The starting design was a 70-residue minibinder of three helices, directed at a Comamonadaceae protein annotated as phosphoglycerate kinase, possibly a single domain of it. Its second and third helices lay against the target, with lighter contact from the first.

Target sequence: MTLWLARHAKVMAEPGLCYGALELGSEPAATQVAASALAQELPLGIALRCSPRVRCRELAAALRSVRADLPEVVIDARLAEMDFGHWEGKRWSDIGKDAVDAWTADFWAHRFGGKQSVAEFMAGVSEAWKEHLQRQQDEVWITHAGVIRGCDLLRRGFRGPVQSHEWVGPEVPTGAWLRL

Starting design: MSEELRERLIRKYRRLARKIERKMERGEASDEDEFILELYEDMERNPGLRERALTALSIVLFYLPGVEED

Structure prediction before any mutation:
């Protein structure tokens, strides 16, 4: 069985914006291109799950508009990106190096932006991953960079505190996907 | 992290840093470009911070829209 982990298309935002829980719309043309490309990959009638973020729901809707065989999307909050708390809507250059260094120095437990740690984020991702394995079927998840990275690590056997140097893997651009 | 992945990321980020340096020479670098270069310099010049710097670059670049290709 195969999991397609699709990342939402490019968002309509100023360059360098930090966003996780912040609701941002995606660029319509980029979303349509991503949907058309993903549609060529997916098995008939594949189960479809989606982050509650508007940028992910836009890709799910565009995908279903070109693939009438796809069932109704299941919204799963555990597929949402990490909540960056008070950094949401700030430019990364304004957040600055010291804040990022504080995060990487205590990667698992530090709540970047004061709201959610990697540990708390990964607890939700891990539960969604376990349920995927239990369903024993092909699925497509429309989601975010952090969830894709988390699932790749879980697939590779990471099962506890992940250090900053271990938070690496395939890079998935907006509008692209990873197959697990 | 495997040594192969680490070396590939270092080469990728070195190429990006060189692109940013050329943009700075032309007066075209954004604040975000300069921030990326700042993180890169830790990777190359501070051995005790190298692994965290790789993670910091990976995280920031993963969330930044349209890095370098556009």
């Amino acid at each position: 069985m195969t999991l397609w982990l699709a990342r939402h298309a490019k968002v309509m935002a100023e360059p360098g914006l930090c966003y996780g829980a912040l609701e941002l719309g995606s660029e319509p043309a980029a979303t349509q291109v991503a949907a058309s490309a993903l549609a060529q990959e997916l098995p008939l009638g594949i189960a479809l799950r989606c982050s509650p973020r508007v940028r992910c729901r836009e890709l799910a809707a565009a995908l279903r508009s070109v693939r009438a065989d796809l069932p109704e999307v299941v919204i799963d909050a555990r597929l949402a990106e990490m909540d960056f708390g008070h950094w949401e809507g700030k430019r990364w250059s304004d957040i600055g190096k010291d804040a990022v260094d504080a995060w990487t120095a205590d990667f698992w437990a530090h709540r970047f932006g004061g709201k959610q740690s990697v540990a708390e984020f990964m607890a939700g991702v891990s539960e969604a991953w376990k349920e995927h394995l239990q369903r024993q079927q092909d699925e497509v998840w429309i989601t975010h960079a952090g969830v894709i990275r988390g699932c790749d690590l879980l697939r590779r056997g990471f099962r506890g505190p992940v250090q900053s140097h271990e938070w690496v893997g395939p890079e998935v651009p907006t509008g692209a996907w990873l197959r697990l | 992290m495997s040594e192969e992945l680490r070396e590939r990321l270092i080469r990728k980020y070195r190429r990006l840093a060189r692109k940013i340096e050329r943009k700075m020479e032309r007066g075209e670098a954004s604040d975000e470009d300069e921030f990326i270069l700042e993180l890169y310099e830790d990777m190359e010049r501070n051995p005790g911070l190298r692994e965290r710097a790789l993670t910091a670059l990976s995280i920031v670049l993963f969330y930044l829209p349209g890095v370098e290709e556009d």

On binder helix 2, F35 rested against the target's W92, S93, G96 and K97, while D42 formed a salt bridge with that lysine. On helix 3, I59 met the target's W103, F107 and W167, and Y63 its E81, F84 and W92. All structures and binding changes described here came from computational assessment of predicted interfaces, with nothing measured. Each variant was made from the best design so far, termed the parent, and all substitutions were in the binder.

## Variant 1: positions 38 and 42

E38→D + D42→H left predicted binding essentially unchanged. Both helix 2 positions had contacted target K97. The shorter aspartate no longer reached it, and the histidine touched it without a salt bridge. Losing that attraction may have been offset by removing the repulsion between binder D42 and target D101.

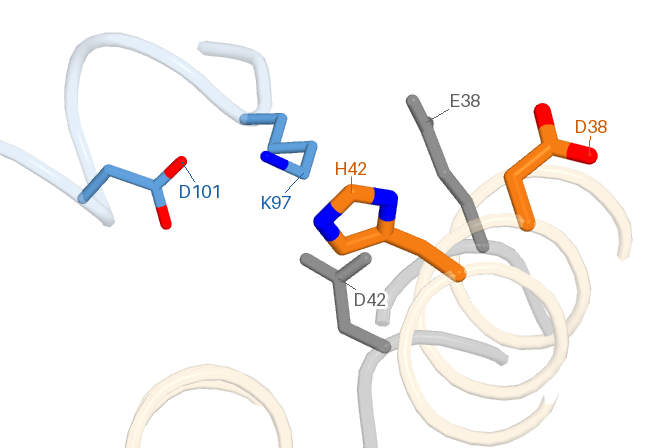
E38→D + D42→H beside target K97 and D101, with old side chains in gray, new ones in orange and target residues in blue. Only one of the repeated predictions is pictured each time, with dashes for its possible hydrogen bonds; the description keeps to bonds found in a majority of the models.

## Variant 2: positions 35 and 63

F35→E + Y63→Q was predicted to impair binding severely. No reliable placement of the binder emerged, so the new contacts were unknown. Both original rings had lain against target W92, and polar replacements probably covered this hydrophobic surface poorly, although their separate costs could not be distinguished.

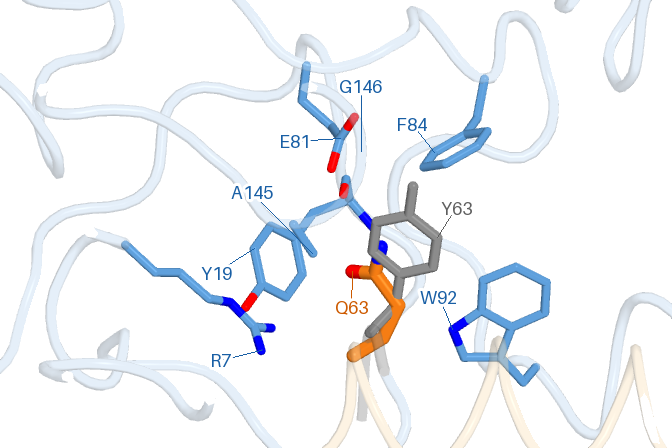
Y63→Q among target residues including E81, F84 and W92.

## Variant 3: positions 35 and 59

In silico, F35→V + I59→D underperformed the parent by a wide margin, and the complex could not be modelled with confidence. Valine offered target W92 less surface than phenylalanine, while aspartate put a charge where isoleucine had met target W103, F107 and W167. Either could have been responsible.

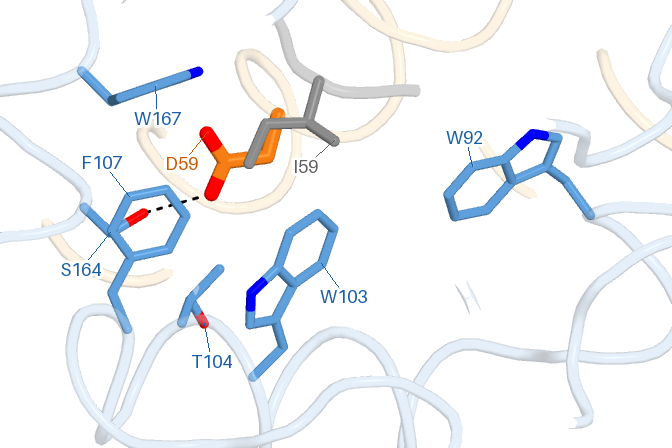
I59→D with target W103, F107 and W167.

## Variant 4: positions 51 and 52

With E51→F + R52→Y, the predicted stability of the complex hardly moved. On helix 3, phenylalanine settled against target H165, which glutamate had only grazed, but tyrosine gave up the arginine's contacts with target T104 and A105. The gain and loss may have cancelled.

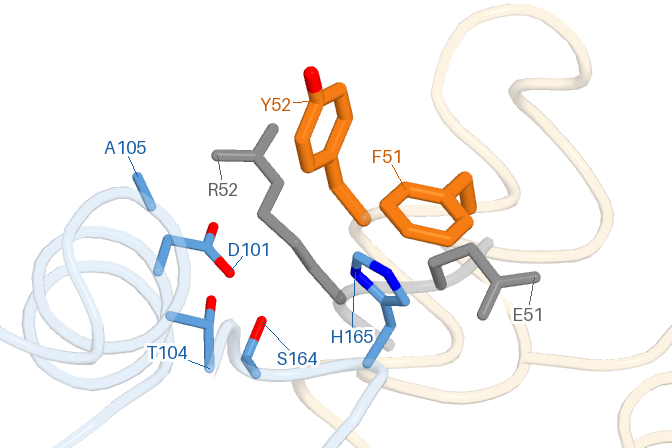
E51→F + R52→Y near target T104, A105 and H165.

## Variant 5: positions 13 and 52

Y13→W + R52→K performed on a par with the parent in silico. The helix 1 tyrosine had scarcely reached target E171, and tryptophan found no lasting partner. Lysine at 52 lay against target D101 instead of T104 and A105, apparently an even exchange. The starting design remained the parent.

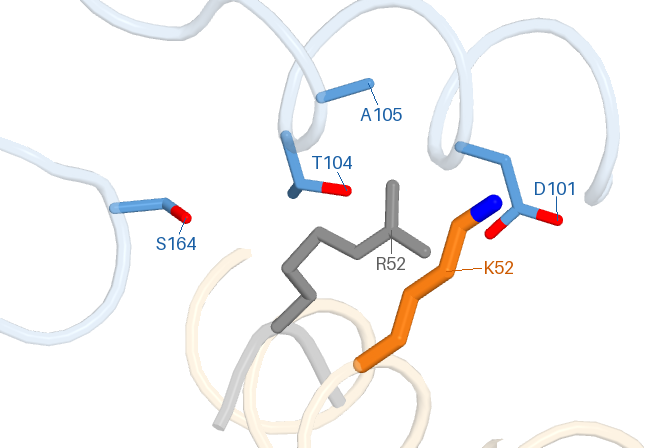
R52→K with target D101, T104 and A105.

## Variant 6: positions 39 and 52

L39→R + R52→K was predicted to improve binding and became the new parent. On helix 2, arginine kept the leucine's contact with target K97 and added a salt bridge to target D101, which binder K52 also touched. Arginine plausibly suited this site because its long stem could lie along one residue while its charged tip paired with another. The neutral result of variant 5 pointed toward L39→R as the source of the gain, though neither substitution was tested alone.

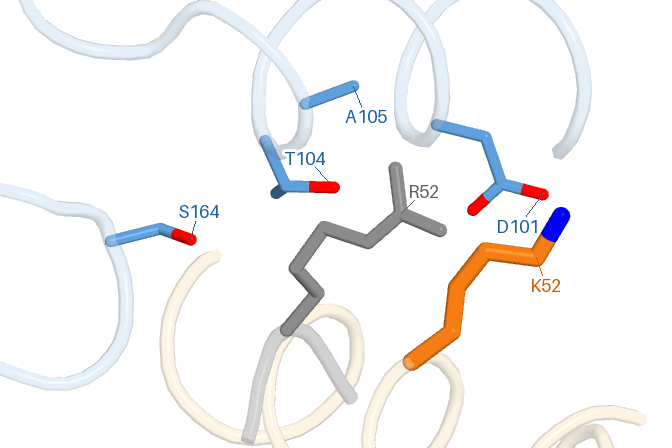
R52→K near target D101, T104, A105 and S164.

## Variant 7: positions 32 and 64

The pair E32→H + L64→A was predicted to stabilize the complex further and was carried forward. Histidine on helix 2 stayed against target G16 and W92, but lacked the glutamate's salt bridge to target R91 and hydrogen bonds to S93. In the loop after helix 3, alanine retained target W92 and let go of G16. These lost contacts did not explain the gain. A ring at 32 may have fitted better beside a smaller residue at 64, since both faced the same patch.

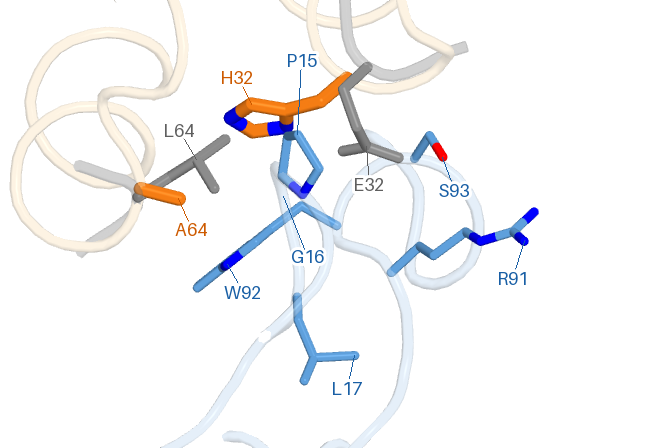
E32→H + L64→A around target G16, R91, W92 and S93.

## Variant 8: positions 56 and 66

A56→F + G66→D made no appreciable difference to predicted binding and was not retained. Where the helix 3 alanine had only brushed the target, phenylalanine reached its K97 and V100. The loop aspartate gained contact with target P15 and a hydrogen bond to the backbone of G16. Additional contact alone was evidently insufficient.

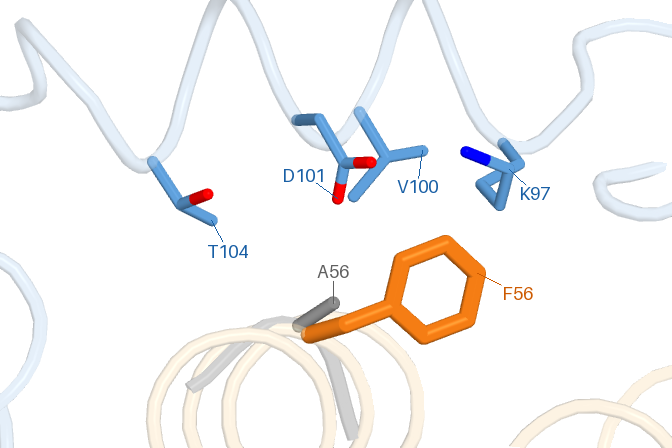
A56→F facing target K97, V100, D101 and T104.

## Variant 9: positions 35 and 63

F35→L + Y63→W underperformed the parent in silico. Leucine held target W92 and S93 but not G96 or K97. Tryptophan gained target W167 and a hydrogen bond to E81 while leaving W92, and the salt bridge from binder R39 to target D101 disappeared. A smaller side chain on one helix and a larger one on the other may have shifted how the binder sat.

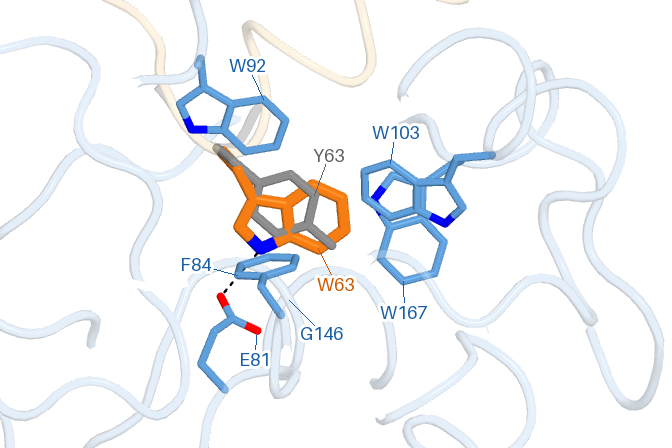
Y63→W among target E81, F84, W92, W103 and W167.

## Variant 10: positions 32 and 66

H32→N + G66→D was predicted to destabilize the complex greatly. Asparagine kept target G16 but lost W92, and this time the aspartate made no stable contact. Binder R39 and D42 also lost their salt bridges to target D101 and K97. Because G66→D had been tolerated in variant 8, removal of the histidine ring was the likelier cause.

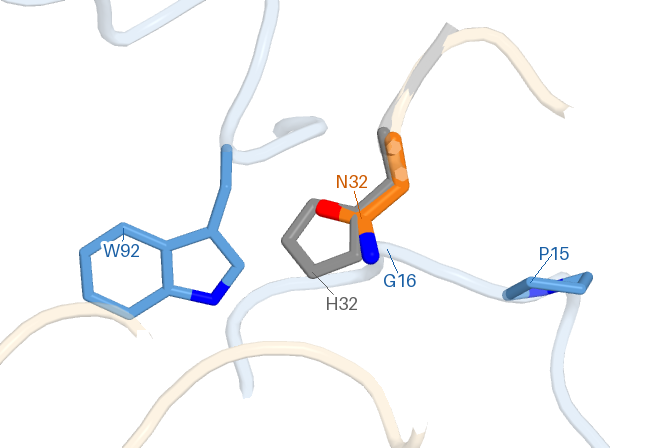
H32→N beside target P15, G16 and W92.

## Variant 11: positions 32 and 69

Predicted binding stayed level after H32→F + E69→N, so the parent was kept. Phenylalanine reproduced the histidine's contacts with target G16 and W92, while position 69 in the binder's tail had no steady partner in either form. This suggested that a flat ring mattered more at 32 than the histidine's polar atoms.

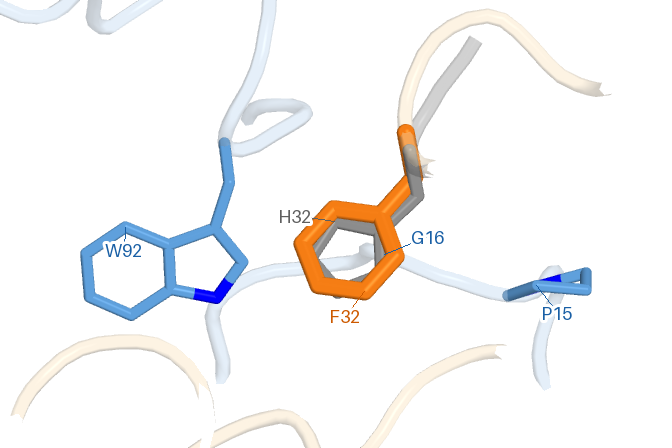
H32→F beside target P15, G16 and W92.

## Variant 12: positions 32 and 63

Combining H32→N + Y63→W was predicted to impair binding sharply. Both positions lost target W92, and the salt bridges of binder R39 and D42 were absent. The tryptophan's new contacts with target E81, F107 and W167 apparently could not compensate.

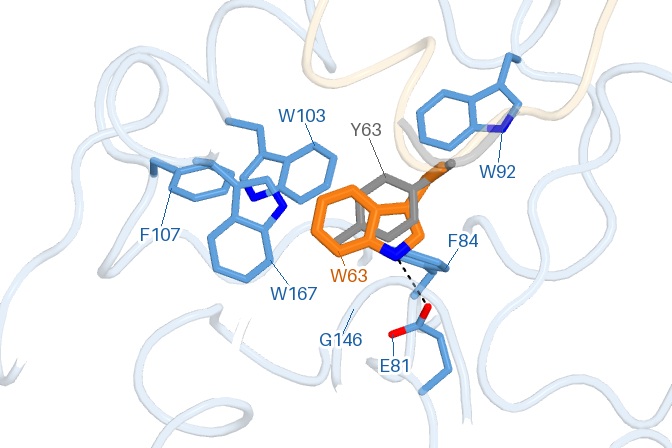
Y63→W with target E81, F84, W92, W103, F107 and W167.

## Variant 13: positions 31 and 42

D31→N + D42→N was predicted to destabilize the complex. In the parent, these helix 2 aspartates formed salt bridges with target R91 and K97, respectively. Binder N31 made only glancing contact with the arginine, and N42 had no steady partner. Since the amides preserved size, lost charge was the probable explanation.

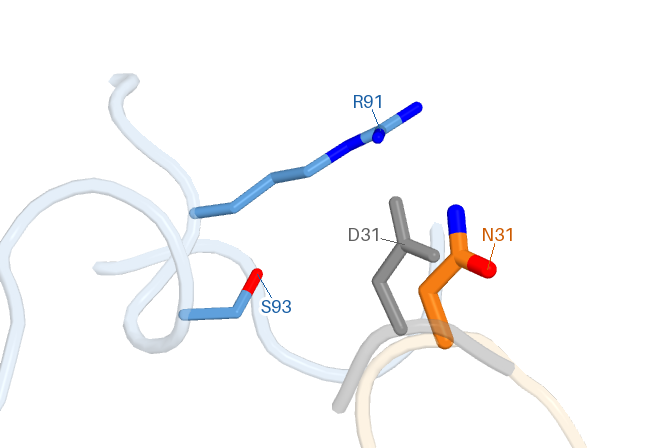
D31→N near target R91 and S93.

## Variant 14: positions 32 and 56

The H32→N + A56→F variant underperformed in silico. Asparagine again lost target W92, while phenylalanine again reached target K97 and V100. The salt bridges survived, which may explain why the decline was milder than in variants 10 and 12.

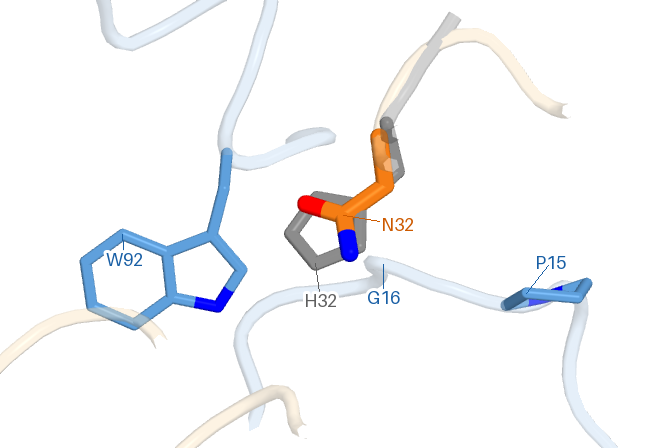
H32→N with target P15, G16 and W92.

## Variant 15: positions 32 and 70

A large impairment of binding was predicted for H32→N + D70→E. Neither acid at the binder's C-terminus engaged the target, making this nearly a test of H32→N alone. Contact with target W92 vanished along with the salt bridges of binder R39 and D42, suggesting that the ring helped hold helix 2 in position.

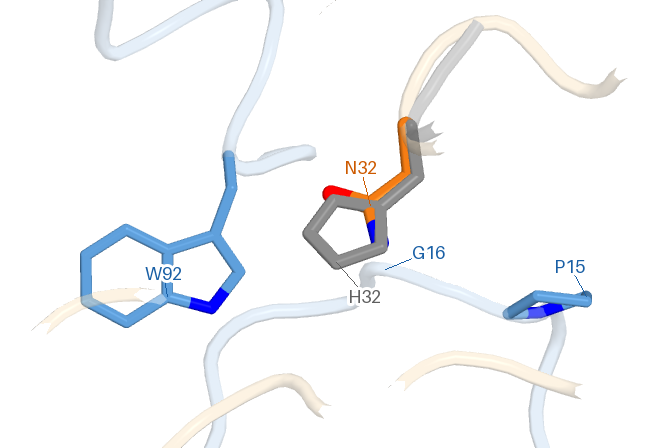
H32→N and nearby target residues P15, G16 and W92.

## Variant 16: positions 39 and 60

R39→K + V60→M was predicted to impair binding. Despite carrying the same charge, lysine maintained neither of the arginine's interactions with target K97 and D101. Methionine on helix 3 kept target W92 but lost V100, and binder F35 and D42 both parted from target K97. The arginine's reach, the valine's compact shape or both may have been needed.

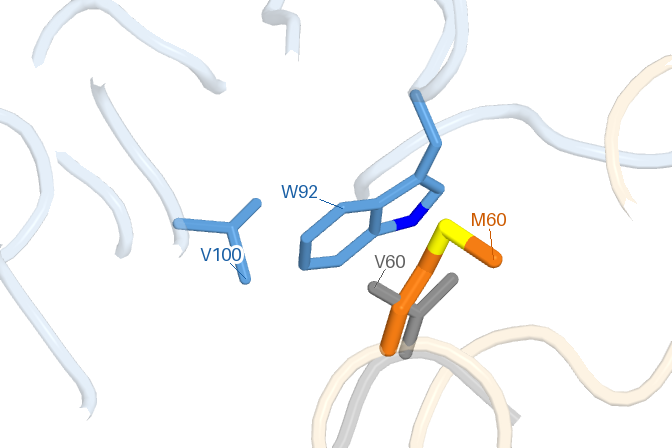
V60→M next to target W92 and V100.

## Variant 17: positions 31 and 62

Relative to the parent, D31→G + F62→N underperformed in silico. Glycine removed the salt bridge to target R91 and may have loosened helix 2. On helix 3, asparagine formed a hydrogen bond with target R149 but gave up the phenylalanine's contacts with A145, G146 and W167. The salt bridges of binder R39 and D42 were also lost, and new hydrogen bonds elsewhere seemingly did not make up the difference.

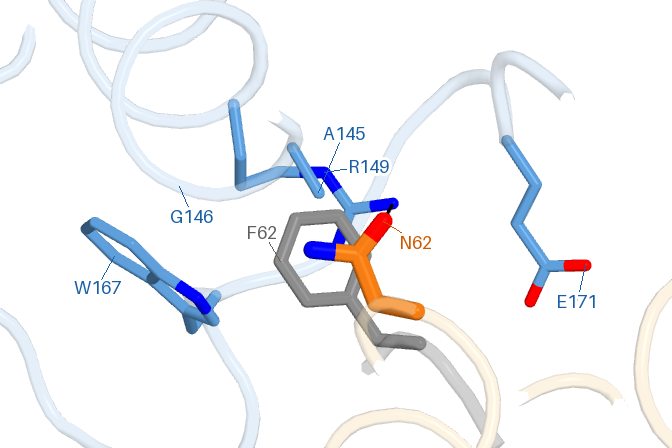
F62→N among target A145, G146, R149, W167 and E171.

## The final design and the target's preferences

The best design was variant 7, carrying E32→H + L39→R + R52→K + L64→A. It far outperformed the starting design in silico, and its interface was predicted with confidence.

Final design: MSEELRERLIRKYRRLARKIERKMERGEASDHDEFILERYEDMERNPGLREKALTALSIVLFYAPGVEED

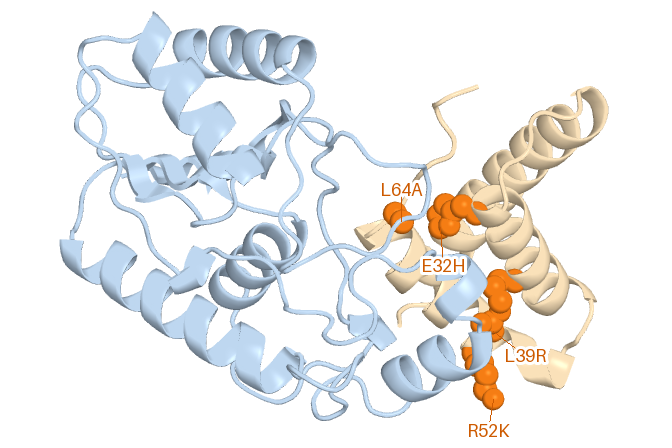
The final complex, with the target in pale blue, the binder in pale orange and side chains differing from the start as orange spheres.

The predictions favored a binder that surrounded target W92 with a ring at 32 (histidine or phenylalanine), aromatic residues at 35 and 63, and compact nonpolar residues at 60 and 64. Binder I59 and F62 extended this hydrophobic face toward target W103, F107 and W167. Alongside it, the preferred charges were arginine at 39 for target D101 and aspartates at 31 and 42 for target R91 and K97. Binder positions 13, 51, 52, 56 and 69 appeared more permissive, although all these preferences were inferred from paired substitutions.

The predictions disfavored asparagine at 32, smaller or charged residues at 35, and small polar groups in place of the hydrophobic side chains of helix 3. They also weighed against gaining new contacts, as tryptophan did at 63, at the expense of target W92 or the salt bridges along binder helix 2.